User: The target is a GrlR family regulatory protein from Alcaligenes: MLDGFWTVSFSATTDMGAGVIAIQGGKATGGDSSFTYIGTITEDESGNFAGELKVDRHNNLLPAVIPGMDNYTLAISGRVSGASFEATGRVKGNESIQMTIKGKKVA

The starting nanobody, numbered sequentially, is: QVQLVESGGGSVQAGGSLRLSCAASGRIDSNYFIAWFRQAPGKERENVAVIIWSGGFTYYAESVKGRFTISRDNAKNTVYLQMNSLKPEDTAVYYCAAIPLRSRRTEEKLFKIYWGQGTQVTVSS

In silico complex, binder last:
């Protein structure tokens, strides 16, 4: 079940990051020390999920995981199993830019 | 390494207020989220509120929005949870957690979560 509070790690070609995300009732809200993640995610009966996250910078403490991109929308698809999930995020408008996202449920 | 000590719990009547404190030992840098969780008897632990140490991000669970406020005091190395308009449903053990946000060295350090011992909050009708 995707509802819960998660630590997440995400990686692109040359860099990686981590953050937290809270998911409740299809709403996702999270962030890291420099970016917020806000969006919607829909889970089916089999634990597959898809959605969109808007990623926006909120300060200049950390470089972007995707160089030069401070504001973008990720199309998310993935699968949750127990207290873990794996997902792929693709940048809308430039889908050759992808990241792998892994989550561990805290609560 | 971080050690966390919660305080400020207790009993209060519905409608009342309490302020919880989470004092951290050692240095907490801008790469940490500090979060409050709670667990009522027979229920799963749930996130209540989150703040990043740098101050740029906060989050509140829907059940506490408008009633609870998370804040920090850098000089005291302490995070607070101000709980107003308390309800019997807020009765739980409240835990503080320190969650590292980012490391470019190893993934295991990104997910090592430091927990406090918990403090009981009881709200009577």

Model: Every structure and binding effect here is computed rather than measured.

User: What happens with F33Y, I52A and F111N in the binder?

Model: Predicted affinity decreases sharply. In the starting template, F33 lies against target V20, G31 and D32, I52 against target S33, and F111 across the target's T7–S9 strand. The mutant has no reliable pose. Added polarity and lost bulk may weaken these nonpolar contacts, but no single edit can be blamed.

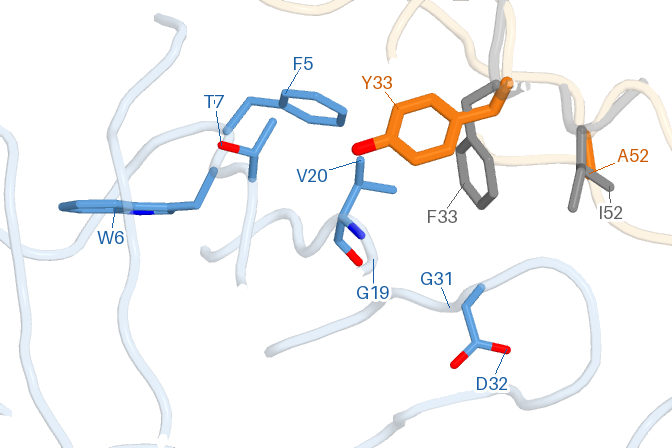
F33Y and I52A, overlaid on the earlier pose near target V20, G31 and D32, with old side chains gray, new ones orange and the target blue. Only one of the repeated predictions is pictured each time, with dashes for its possible hydrogen bonds; a bond that most other predictions lack is treated as absent in the text.

User: And F33D, I52S and F111M?

Model: This mutant is also far inferior by the score, and cannot be placed with confidence. Binder D33 would replace a ring with a negative charge near target D32, a plausible source of repulsion. The starting template stays.

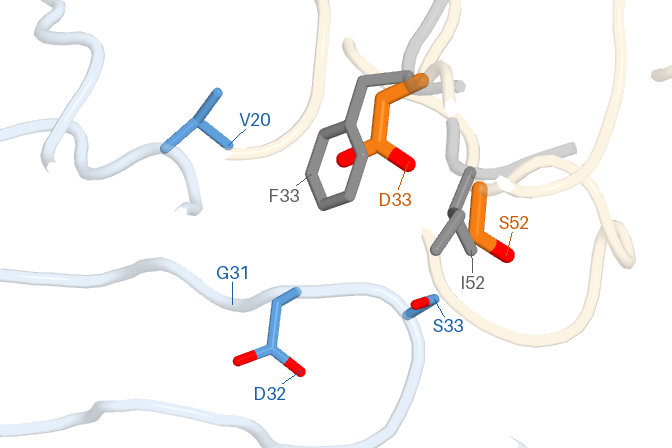
F33D and I52S, overlaid on the earlier pose beside target V20 and G31–S33.

User: What about E108D, L110F and F111P in CDR3?

Model: Predicted affinity increases, making this the template. Binder positions 108 and 110 had no stable contact. Now D108 forms a salt bridge with target K102, and F110 covers target V8, S9 and K102–K104. P111 keeps target T7 and trades V8 and S9 for A18. A flat ring probably suits the strand surface around target G103, though the edits share the credit.

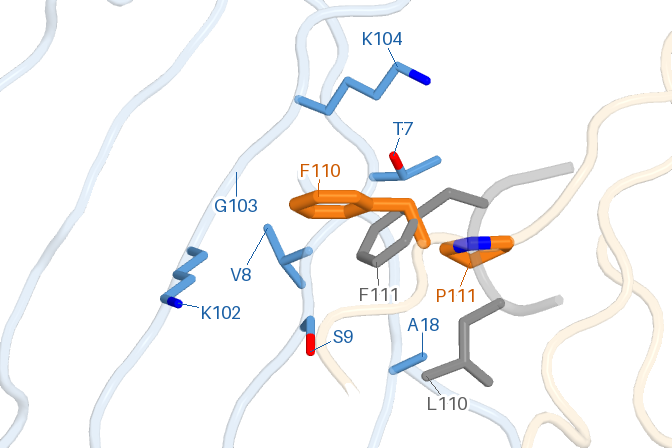
F111P and L110F with target T7–S9, A18 and K102–K104.

User: How do F57W, S103K and K109E fare?

Model: The combination is computed to be favorable and becomes the template. In CDR2, W57 keeps target G30 and T36 and exchanges H58 for G31. Glycines leave backbone exposed, which may suit the broader ring. Binder K103, like the serine before it, finds no lasting partner, and position 109 still only grazes target S9. The edits' separate effects are unknown.

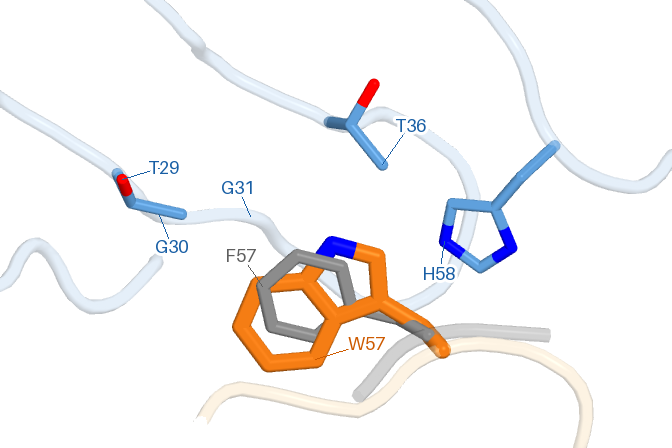
F57W with target T29–G31, T36 and H58.

User: What does R104P do alone?

Model: It is superior by the score and is carried forward. Binder R104, originally paired with target D15, only brushes M16 in the template. P104 rests along target M16, G17 and A18, and binder E109 gains a backbone hydrogen bond to target S9. Proline restricts the backbone, so it may hold CDR3 in a shape that fits these strands.

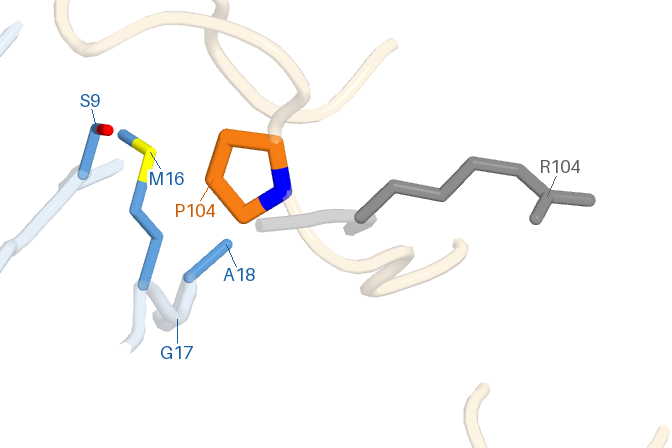
R104P with target S9 and M16–A18, the old binder overlaid on the new pose.

User: What about I52A, L101V and D108G?

Model: Predicted affinity is essentially unchanged, so the template stays. Binder A52 loses target S33, while V101 reaches it and retains G19 and D32. G108 gives up the salt bridge to target K102. Binder E107 shifts from target S9 and K102 to S11, and F110 adds target T7. Either the gains offset the losses, or the lost contacts matter little.

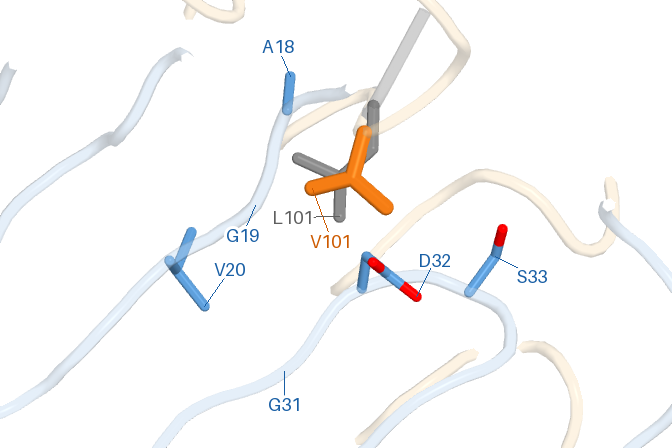
L101V with target A18–V20 and G31–S33.

User: And L101R by itself?

Model: That edit is computed to be strongly unfavorable. Binder L101 sits against target G19 and D32. Arginine does not pair with D32, instead contacting target A18 and hydrogen bonding to its backbone. Binder P111 loses A18, and E109 loses its bond to target S9. Despite small gains elsewhere, the long, charged side chain seems to disturb the loop's fit.

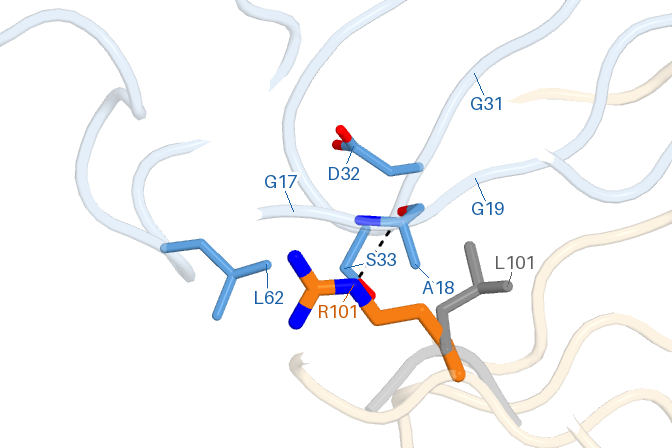
L101R with target G17–G19, G31–S33 and L62.

User: Does S30A in CDR1 matter?

Model: It is neutral by the score and is not kept. Serine and alanine both just skim target S33 and L61, so the hydroxyl appears to contribute little.

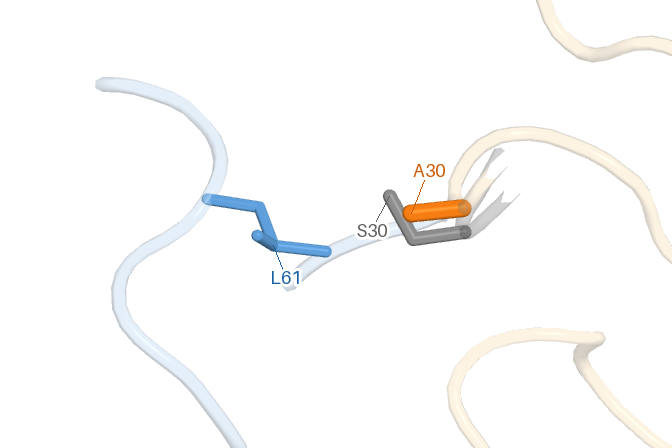
S30A beside target L61.

User: What comes of I99M, K103L and P111T?

Model: Predicted affinity falls steeply. Binder I99 touches target F5 and V20, whereas M99 keeps only F5. In the current template, binder K103 has a salt bridge to target D15, which leucine cannot make. T111 leaves target T7 and A18 for K104, and binder P104 loses target G17 and A18. Several CDR3 supports seem to loosen together.

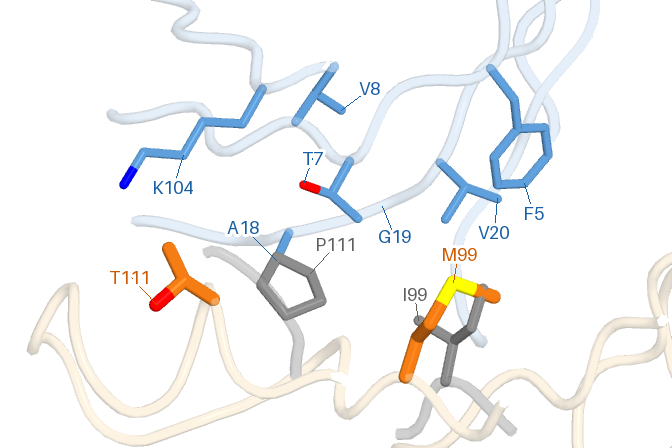
I99M and P111T with target F5, T7, A18, V20 and K104.

User: How does L101P compare with the template?

Model: It is inferior by the score. Proline gives up target G19 and D32 and only grazes S33. Hydrogen bonds from binder N31 to target S33 and from the binder E107 backbone to target S9 also vanish. The backbone restraint that may help at 104 probably imposes an unsuitable shape here.

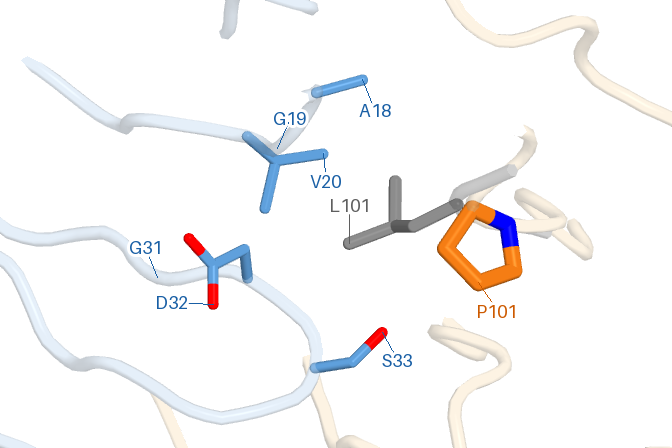
L101P with target A18–V20 and G31–S33.

User: What about S30G, Y59F and L101T?

Model: Predicted affinity holds about level, and the template stays. Binder G30 remains peripheral. F59 keeps the tyrosine's contacts with target A22 and T29, suggesting that the ring matters more than the hydroxyl. T101 retains target G19 but not D32, and binder W57 shifts from target G31 to T29.

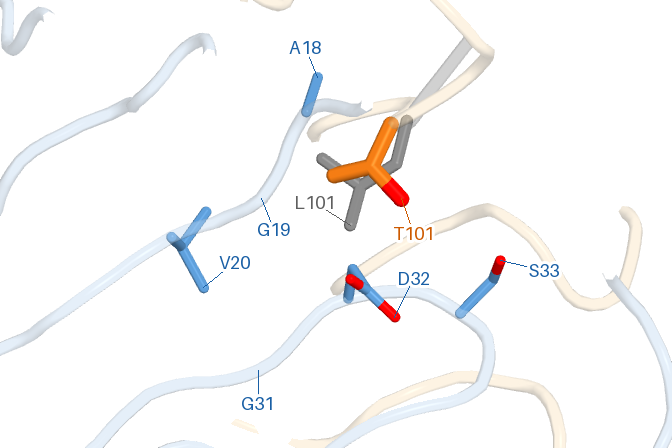
L101T with target A18–V20 and G31–S33.

User: And S30F, I99L and F110L?

Model: Together they are computed to be unfavorable. Binder F30 gains a firmer contact with target L61, but L99 only brushes target F5, T7 and V20. L110 keeps target V8, S9 and G103 while losing K102 and K104. Both CDR3 edits stay hydrophobic, so shape and reach probably matter too.

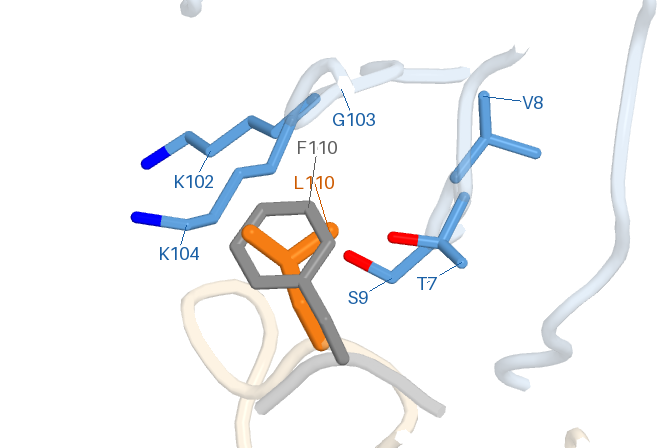
F110L with target T7–S9 and K102–K104.

User: What do G56F, Y59T and L101P do?

Model: Predicted affinity decreases. Binder F56 makes only a glancing contact with target H58 where glycine had none, and T59 loses target A22 and scarcely reaches T29. P101 again leaves target G19 and D32. A new salt bridge between binder E62 and target K27 does not make up the difference. L101P is unfavorable alone, so the other edits' effects are unclear.

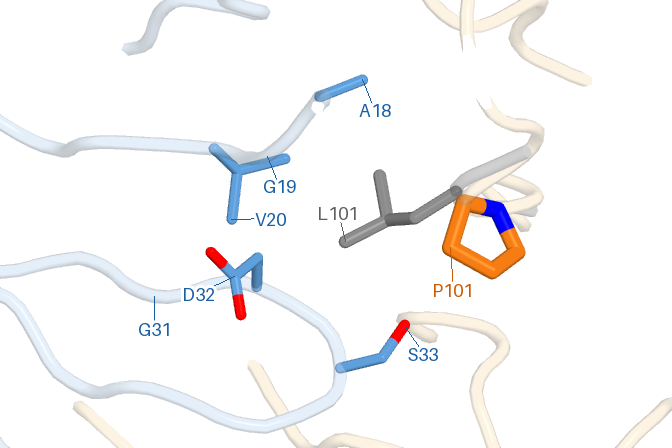
L101P with target A18–V20 and G31–S33.

User: How about Y59R, I99T and P104F?

Model: This mutant is far inferior by the score. Binder R59 keeps target A22 and T29 and adds a hydrogen bond to T29. However, T99 leaves target F5 and V20, barely reaching T7, and F104 retains target A18 without M16 or G17. Binder F110 also loses target S9. The CDR3 losses are the likelier cause.

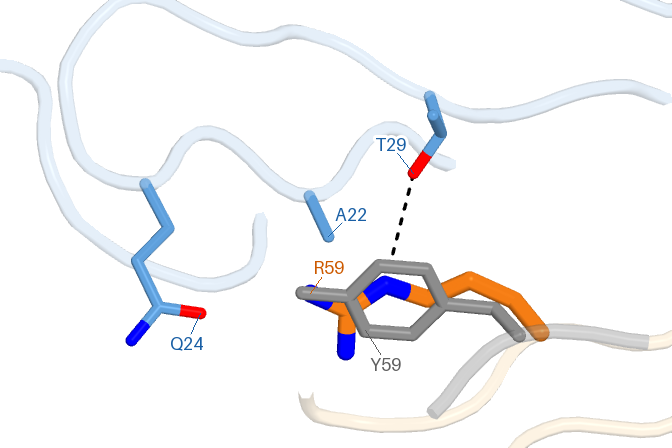
Y59R with target A22, Q24 and T29.

User: What happens with R105K, T106Y and E107K?

Model: The score hardly moves, so these edits are not kept. Binder positions 105 and 106 touch target M16 only lightly, before and after. K107 loses the backbone bond to target S9 and the contact with K102, while binder L101, D108 and F110 gain contacts with target V20, K102 and T7, respectively. This stretch seems adaptable.

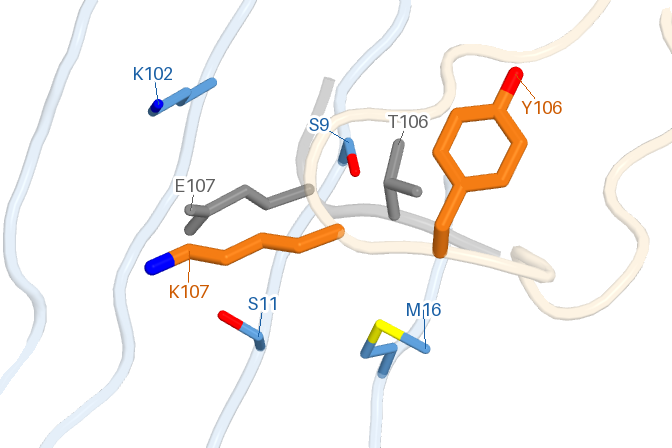
E107K and T106Y with target S9, S11, M16 and K102.

User: And I99N, L101F and D108E?

Model: The set is computed to be unfavorable. Polar N99 loses target F5 and V20, and bulky F101 leaves target G19 and D32, only skimming S33. E108 preserves the salt bridge to target K102, so positions 99 and 101 are the more likely culprits.

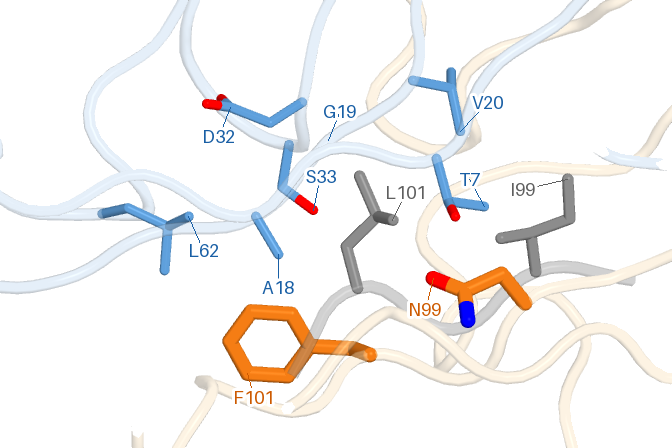
L101F and I99N with target T7, A18–V20, D32 and S33.

User: Which design is best overall, and what does this target want?

Model: The template reached with R104P ranks best, with a confidently modelled interface and predicted affinity far above the start. It carries F57W, S103K, R104P, E108D, K109E, L110F and F111P.

Its sequence is: QVQLVESGGGSVQAGGSLRLSCAASGRIDSNYFIAWFRQAPGKERENVAVIIWSGGWTYYAESVKGRFTISRDNAKNTVYLQMNSLKPEDTAVYYCAAIPLRKPRTEDEFPKIYWGQGTQVTVSS

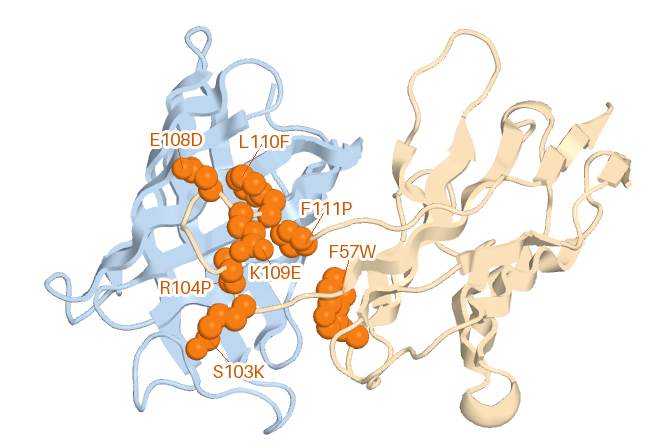
The whole final complex, with the target pale blue, the binder pale orange and side chains that differ from the start as orange spheres.

The predictions favor nonpolar side chains fitted closely to the target's strands. Binder rings lie over glycine-containing patches: F33 at target V20 and G31, W57 at G30 and G31, and F110 around G103. Binder I99 meets target F5 and V20, and every mutant replacing it is inferior, though each has other edits too. Framework F37, V50 and W115 add contacts around target F5 and V106 but are untested.

Proline is favored at binder 104, along target M16–A18, and fits at 111 beside target T7 and A18. Position 101 suits leucine, with valine or threonine tolerated in combinations. Binder K103 and D108 complement target D15 and K102, although the latter pairing appears dispensable. Positions 30 and 105–107 allow some variation, and 59 accepts either tyrosine or phenylalanine.

The predictions argue against arginine or proline at binder 101 and, less directly, against phenylalanine there, polar replacements at 33 or 99, and a smaller side chain at 110.